# Antibody mutations against a cadherin-like domain from Actinomycetes

The target was a dystroglycan-type cadherin-like domain-containing protein from Actinomycetes, possibly a single domain of it.

Target sequence: MVAPEPKLGTAPLPAPHDGDLYETRVTTNTPATVRYEVTGGALPKGPRLNKDTGGITGVPEDETKAECTVTARNTDGLPDARATYTITVRPLTPAR

Starting antibody Fv, with heavy (HC) and light (LC) chains each numbered sequentially: VH: EVQLVESGGGLVQPGGSLRLSCAASGFTLDDYYMHWVRQAPGKGLEWVAYINLDFDTTDYADSVKGRFTISADTSKNTAYLQMNSLRAEDTAVYYCARSLDGPGTVGVPTFAYWGQGTLVTVSS VL: DIQMTQSPSSLSASVGDRVTITCRASQDIRKYLAWYQQKPGKAPKLLIYSADTLQSGVPSRFSGSGSGTDFTLTISSLQPEDFATYYCQQAVNLPYTFGQGTKVEIK

Here is the predicted structure of the unmutated complex.
């Protein structure tokens, strides 16, 4: 059986706080083997995309609203999948 | 200081091949997207290809896909564009360019540094 | 592909004039737009990225604005060294595409 065409998930990514460990991921909705790359826009400073898992991990260093286009590249000849995500890095909440 | 120097341009007949070089200094290629952008005489700019050595990825404009191959040699800090099956419409000044130096992957397809270009002329 | 359309194609202006160049994208590119200046025989020079952020070393008379599909480059007081061709470029999706250029000439 030929693997289905990869499609990226459309769920919003969580909004981290500046200075907190951020851990989320971008995944395909199909079993096709893919590699992940940022092909437009930018991630927040700090977090990095894992090309094999789609994981986005790291500690954001600045308050920002980052928008990035992620391409899930198929190595088996199927079309790539692409989606744009927003990651809003919120300021630290003052202690009460 | 960042510098990019292209070489390898020249006159070639249709169907021929050329290899362009982009020698980089002031940074390591591994850390950035390297691009080729071309400009036909008297015309605008056209993105051609990129390579990202960290992600082991390449991509190409449809007009050159299957004919051009971008590569790099990290020991020489040099990117290359192998151009095969050249056509008259490939006649252009070819620039290499590096992505913007900023937080994260800010401005990945924004061309912050450019070489001075090398002319490729494809003519009978 | 995302088409980038600049207006005007050329303009004539005097030193000291305020110059405005527009760029329209065929689809929403958010703020992922760059502006470049190119003089004859030279490589392009990045002026502005992310629609409104001035590249280091670029004079403050240059500014950018806009988001979505409509963008503007403004030169607040044109100087002799600003006579050049200007290009916009979308940075959101492959293939990365440029406007056709706007030539700014001395009157």
């Amino acid at each position: 059986m030929v693997a289905p065409e990869p499609k990226l998930g459309t769920a919003p990514l969580p909004a981290p706080h500046d200075g907190d460990l951020y851990e989320t991921r971008v995944t395909t909705n199909t079993p096709a083997t893919v590699r992940y790359e940022v092909t437009g826009g930018a991630l927040p400073k700090g977090p990095r995309l894992n090309k094999d898992t789609g994981g986005i991990t790291g500690v954001p260093e600045d308050e920002t609203k980052a928008e990035c286009t992620v391409t899930a590249r198929n190595t088996d000849g199927l079309p790539d999948a692409r989606a744009t995500y927003t990651i809003t890095v919120r300021p630290l909440t003052p202690a009460r | 200081e960042v510098q990019l120097v292209e070489s390898g341009g020249g006159l070639v007949q249709p169907g021929g091949s050329l290899r362009l070089s982009c020698a980089a200094s002031g940074f390591t290629l591994d850390d950035y997207y390297m691009h080729w952008v071309r400009q036909a005489p008297g015309k605008g700019l056209e993105w051609v290809a990129y390579i990202n050595l960290d992600f082991d990825t390449t991509d190409y404009a449809d007009s050159v896909k299957g004919r051009f191959t971008i590569s790099a040699d990290t020991s020489k800090n040099t990117a290359y564009l192998q151009m095969n099956s050249l056509r008259a419409e490939d006649t252009a000044v070819y620039y290499c360019a590096r992505s913007l130096d900023g937080p994260g992957t800010v401005g990945v397809p924004t061309f912050a540094y450019w070489g001075q270009g090398t002319l490729v002329t494809v003519s009978s | 592909d995302i088409q980038m359309t600049q207006s005007p194609s050329s303009l004539s202006a005097s030193v000291g004039d305020r110059v405005t160049i527009t760029c329209r994208a065929s689809q929403d590119i958010r703020k992922y737009l760059a502006w470049y200046q190119q003089k004859p025989g030279k490589a392009p020079k990045l002026l502005i990225y992310s629609a409104d952020t001035l590249q280091s070393g670029v004079p403050s008379r240059f500014s950018g604005s806009g988001s979505g599909t409509d963008f503007t480059l403004t030169i607040s007081s044109l100087q002799p060294e600003d006579f050049a061709t200007y290009y916009c470029q979308q940075a959101v999706n492959l293939p990365y595409t440029f406007g056709q250029g706007t030539k700014v000439e001395i009157k």

All structures and binding effects here were computed rather than measured, and they may be mistaken.

## CDR-H2 and the surrounding loops

Round 1 changed HC Asp59 to Ser in CDR-H2 and LC Tyr32 to Lys in CDR-L1. The template, meaning the best design so far, was the starting Fv, which could not be placed reliably on the target, so neither residue had known partners. The variant scored below it, and its placement was also uncertain. The pair removed a negative charge and added a positive one, but no contacts were available to explain the result.

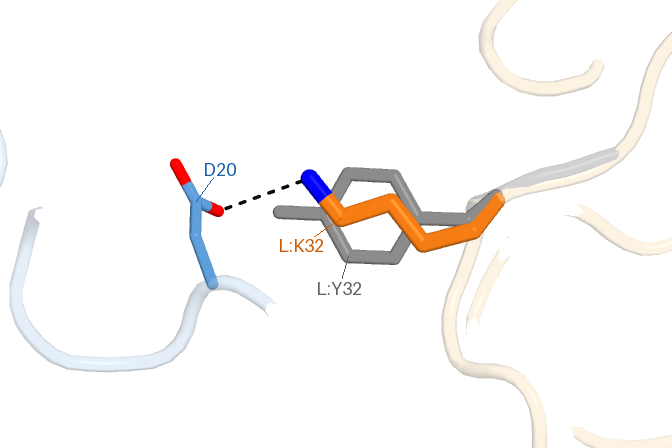
LC Tyr32 to Lys with the target's Asp20, the old binder laid onto the new pose; old side chains are gray, new ones orange and target residues blue. Each close-up shows one of several predicted models, with close polar atoms joined by dashes; only those that persist from model to model count as bonds in the text.

Round 2 made two mutations in CDR-L3, LC Val92 to Leu and LC Tyr96 to Leu, again at positions without assignable contacts. Together they were predicted to be harmful. No definite binding mode emerged, and the longer side chain at 92 could not be judged apart from the loss of the phenol at 96.

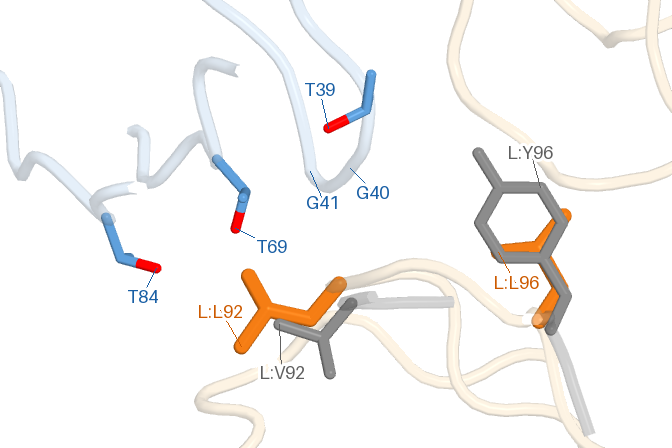
LC Val92 to Leu and LC Tyr96 to Leu, with the target's Thr39, Gly40, Gly41, Thr69 and Thr84.

In round 3, HC Asp54 to Asn was paired with HC Thr57 to Ile, removing a charge and a hydroxyl from CDR-H2. What the old residues touched was unknown. This design was predicted to bind more weakly than the template, and its orientation was too uncertain to show why.

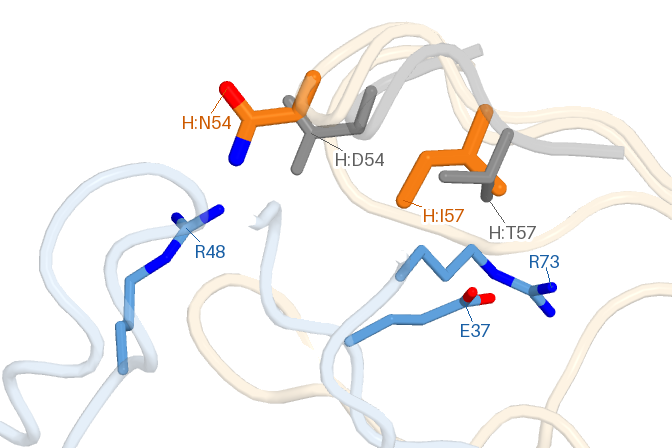
HC Asp54 to Asn and HC Thr57 to Ile, with the target's Glu37, Arg48 and Arg73.

Round 4 tried HC Asp54 to Asn with HC Tyr33 to Phe, which kept a CDR-H1 ring but dropped its hydroxyl. Neither original side chain had an established partner. The pair scored below the template and stayed unplaced. Both Asn54 designs had now lost ground, although each carried another mutation that could have been responsible.

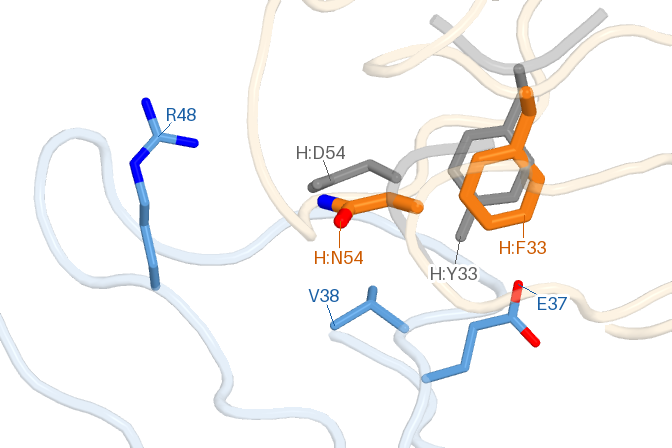
HC Tyr33 to Phe and HC Asp54 to Asn, with the target's Glu37, Val38 and Arg48.

Round 5 replaced two tyrosines of unknown role, with HC Tyr50 to Pro at the start of CDR-H2 and LC Tyr32 to Phe. The prediction was for weaker binding, with the complex still unresolved. Proline lacks a backbone NH and often disturbs a strand, but the loss of either tyrosine could equally have mattered.

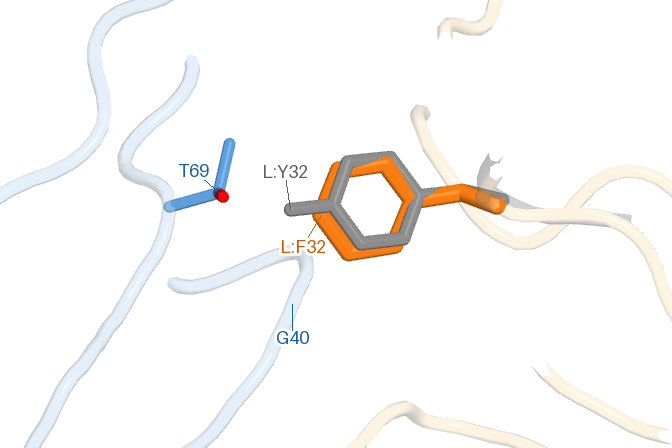
LC Tyr32 to Phe with the target's Gly40 and Thr69, the old binder laid onto the new pose.

Round 6 combined HC Tyr33 to Leu with HC Phe55 to Asp, exchanging two rings with no defined contacts for an aliphatic side chain and a small acid. The combination was predicted to be harmful. Less aromatic surface was a possible cause, though there was no trustworthy geometry to check this against.

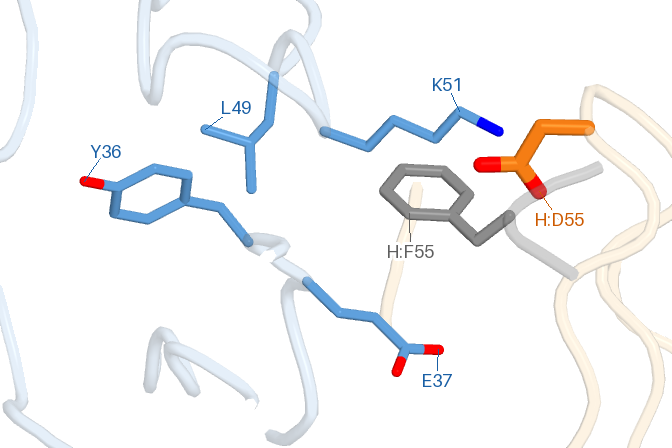
HC Phe55 to Asp, with the target's Tyr36, Glu37, Leu49 and Lys51.

## CDR-H3 and the aromatic positions of CDR-H2

Round 7 brought HC Pro103 to Glu in CDR-H3 together with LC Tyr96 to Ser. The partners of both were still unknown. The variant scored below the template and found no clear position on the target. It had lost both a backbone restraint and a large side chain, and their effects could not be separated.

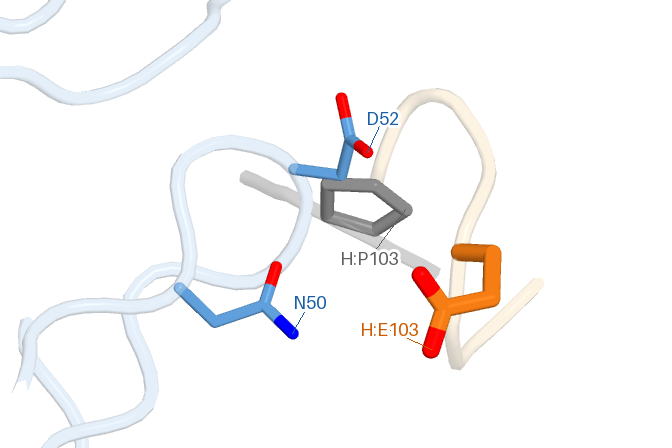
HC Pro103 to Glu with the target's Asn50 and Asp52, the old binder laid onto the new pose.

Round 8 made a single mutation, HC Tyr50 to Leu, in the same unplaced template. Predicted binding weakened. There were no dependable contacts to inspect, but the result suggested that hydrophobic bulk alone could not stand in for this tyrosine.

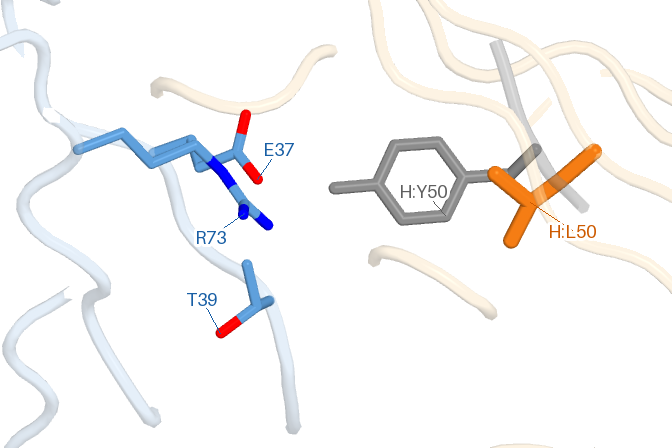
HC Tyr50 to Leu, with the target's Glu37, Thr39 and Arg73.

Round 9 changed HC Val108 to Pro, at a CDR-H3 position with no known contacts. It was predicted to be harmless, scoring about level with the template, and was not kept. The loop apparently tolerated a more restricted backbone, but the docking remained ambiguous.

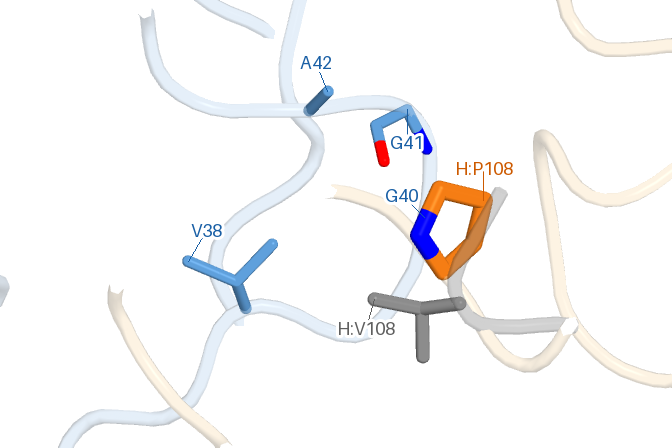
HC Val108 to Pro, with the target's Val38, Gly40, Gly41 and Ala42.

Round 10 tried HC Tyr50 to His, putting a smaller polar ring in place of a tyrosine whose partners were still undefined. This design scored below the template and could not be placed either. With the leucine result, it hinted that the position needed the size or reach of tyrosine.

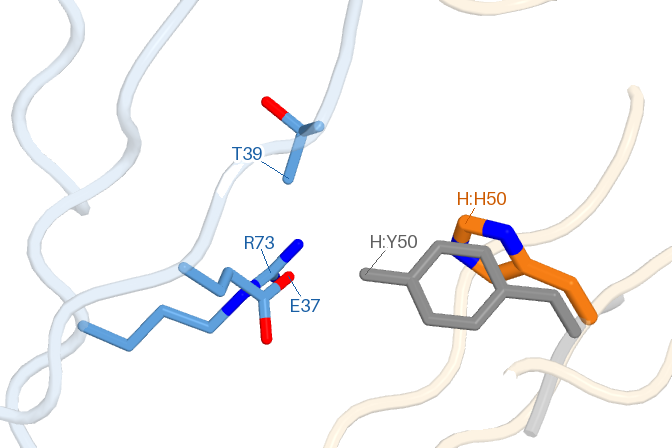
HC Tyr50 to His, with the target's Glu37, Thr39 and Arg73.

Round 11 joined HC Phe55 to Tyr with HC Val108 to Pro, neither old residue having identifiable contacts. The pair was predicted to bind more tightly and became the new template, the first with a well-defined binding mode. HC Tyr55 lay against the target's Glu37 and Lys51, and its backbone hydrogen-bonded to the target's Arg35. HC Pro108 only grazed the target's Gly41 and Ala42.

Since the proline alone had changed little, the tyrosine was the likelier source of the gain, although the two may have cooperated. A ring with a polar tip plausibly suited a site flanked by long, charged side chains.

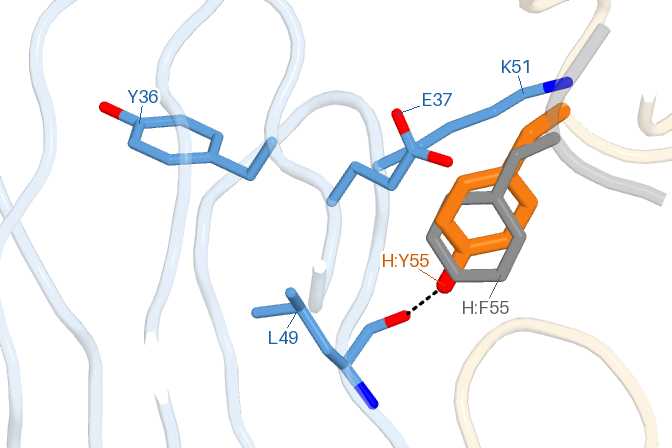
HC Phe55 to Tyr, with the target's Tyr36, Glu37, Leu49 and Lys51.

## Along the target's Glu37 to Gly41 segment

Round 12 changed LC Tyr96 to Gly. In the new template, this tyrosine hydrogen-bonded to the backbone of the target's Thr39. The variant scored far below the template, and the defined binding mode disappeared. Glycine could neither reach that backbone nor fill the vacated space, and either loss could have explained the drop. The earlier designs with Leu or Ser here were consistent with a need for tyrosine.

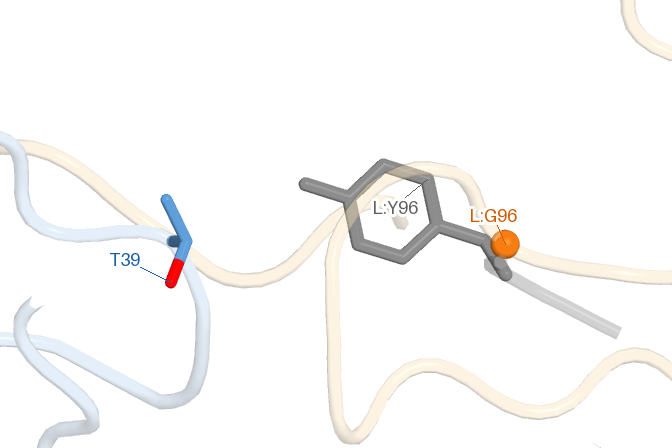
LC Tyr96 to Gly, with the target's Thr39.

Round 13 introduced HC Thr57 to Arg and HC Pro103 to Arg. The threonine had rested against the target's Glu37 and hydrogen-bonded to it, while the proline only brushed the target's Arg48. The pair was predicted to be very harmful, and the Fv could no longer be placed with confidence. Arginine at 57 might have been too long for a close contact made by threonine, despite its complementary charge. At 103, it might have loosened the loop or been repelled by the target's Arg48.

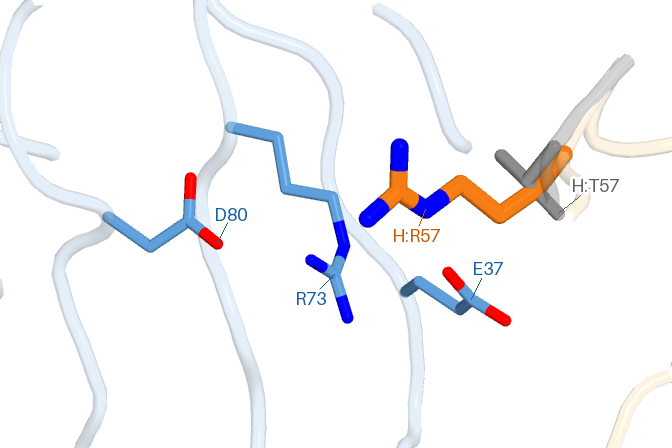
HC Thr57 to Arg, with the target's Glu37, Arg73 and Asp80.

Round 14 made two conservative mutations, HC Thr58 to Ser and LC Ala91 to Val. The threonine had minimal contact with the target's Arg73, and the alanine shared a main-chain hydrogen bond with the target's Gly41. Weaker binding was predicted, and the orientation became uncertain. Valine has the same backbone groups as alanine, but its branching may have hindered such a close approach. A contribution from the serine could not be excluded.

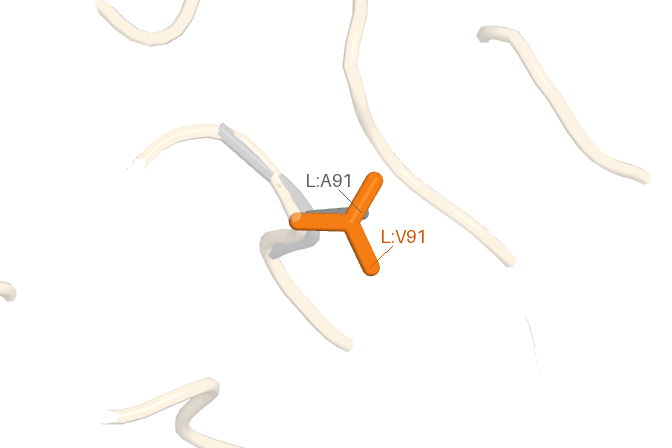
LC Ala91 to Val, with no target residue near enough to be drawn.

Round 15 paired HC Tyr50 to Phe with LC Tyr96 to Gln. HC Tyr50 had hydrogen-bonded to the target's Glu37 and Arg73 while also lying against Glu37, and LC Tyr96 had bonded to the backbone of the target's Thr39. The design scored far below the template and had no reliable placement. Phenylalanine lacked the hydroxyl that linked the two charged residues, and glutamine offered polarity without a ring. Either could have been costly, since every design replacing one of these tyrosines had lost ground.

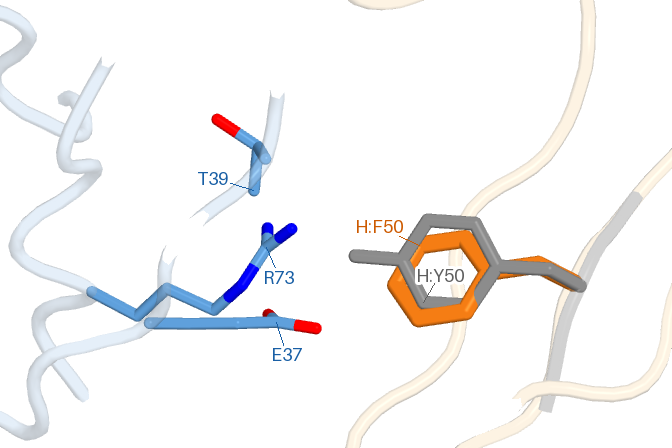
HC Tyr50 to Phe with the target's Glu37, Thr39 and Arg73, the variant laid onto the earlier design's pose.

## The light-chain loops L3 and L1

Round 16 changed LC Val92 to Leu and LC Asn93 to Asp. The valine's backbone had hydrogen-bonded to the target's Thr69, which the asparagine touched only lightly. This design was predicted to bind much more tightly and became the template. LC Leu92 kept the backbone bond, and LC Asp93 formed a salt bridge with the target's Arg82. Elsewhere, LC Lys31 gained a hydrogen bond to the backbone of the target's Lys65.

The salt bridge was the most direct explanation, as aspartate supplied a complementary charge with almost no change in size. Neither mutation was tried alone, however, so the leucine may have contributed. Its poor showing in round 2 could have come from the accompanying loss of LC Tyr96.

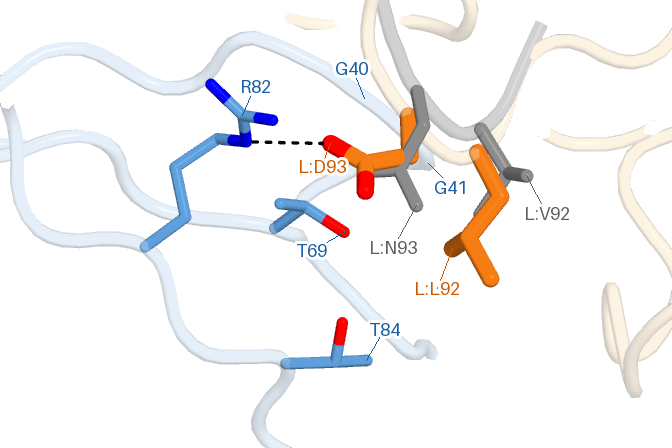
LC Val92 to Leu and LC Asn93 to Asp, with the target's Gly40, Gly41, Thr69, Arg82 and Thr84.

Round 17 changed LC Arg30 to Phe in CDR-L1. The arginine had leaned on the target's Glu67 without forming a salt bridge. The mutation was predicted to be helpful and was kept. The phenylalanine lay against the same glutamate, and the backbone of LC Leu94 gained a hydrogen bond to the target's Arg82. A flat, less flexible side chain may have served this packing role better, perhaps letting the light chain settle slightly, though the contacts did not establish the cause.

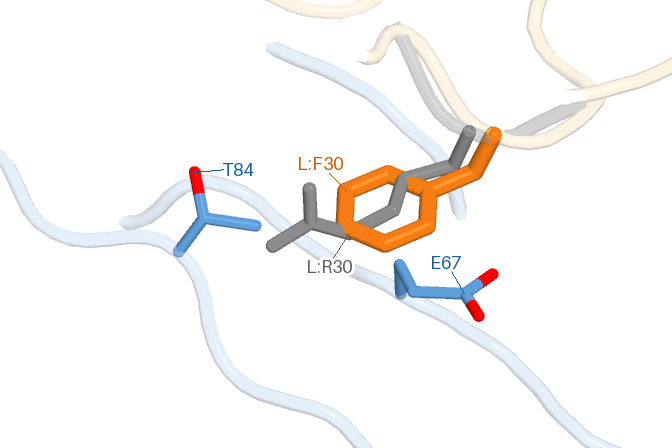
LC Arg30 to Phe, with the target's Glu67 and Thr84.

## The assembled interface

The round 17 design was the best overall, scoring far above the start with a confidently modelled interface. It carried HC Phe55 to Tyr, HC Val108 to Pro, LC Arg30 to Phe, LC Val92 to Leu and LC Asn93 to Asp.

Final sequence: VH: EVQLVESGGGLVQPGGSLRLSCAASGFTLDDYYMHWVRQAPGKGLEWVAYINLDYDTTDYADSVKGRFTISADTSKNTAYLQMNSLRAEDTAVYYCARSLDGPGTVGPPTFAYWGQGTLVTVSS VL: DIQMTQSPSSLSASVGDRVTITCRASQDIFKYLAWYQQKPGKAPKLLIYSADTLQSGVPSRFSGSGSGTDFTLTISSLQPEDFATYYCQQALDLPYTFGQGTKVEIK

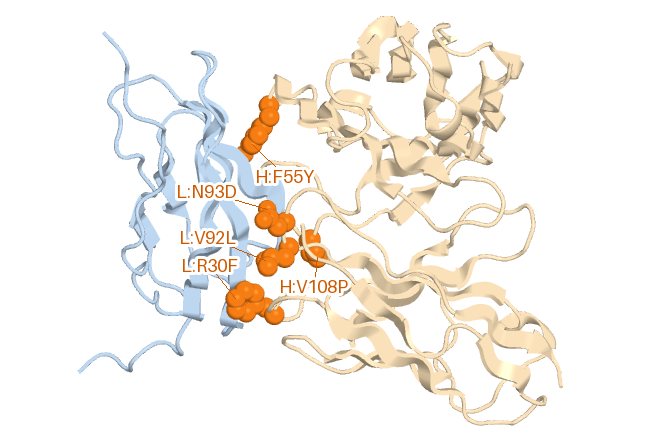
The whole final complex, with the target pale blue, the binder pale orange and the side chains that differ from the start as orange spheres.

On the heavy-chain side, the predictions favored tyrosines and a small hydroxyl-bearing residue around the target's Glu37. HC Tyr33, Tyr50 and Thr57 hydrogen-bonded to it, with Tyr50 also reaching the target's Arg73, which formed a salt bridge with HC Asp59. HC Tyr55 covered the target's Glu37 and Lys51 and, in the final model, bonded to the backbone of the target's Leu49. CDR-H3 added packing from HC Thr105, Val106 and Pro109 against the target's Arg48, Val38 and Gly40, respectively.

On the light-chain side, they favored tyrosine at LC 96 to reach the backbone of the target's Thr39 and, more tentatively, a small residue at LC 91 beside the target's Gly41. The best design set an acid at LC 93 opposite the target's Arg82, and aromatic rings at LC 30 and 32 against the target's Glu67, with Tyr32 also hydrogen-bonding to it.

The clearest things to avoid were replacing HC Tyr50 and stripping the side chain from LC Tyr96. Bulkier residues at HC 57 or LC 91, and charges at HC 103, were also disfavored, though only ever in paired mutations. Overall, the predictions favored rings and hydroxyls laid along the target's strands, with acids placed opposite its arginines.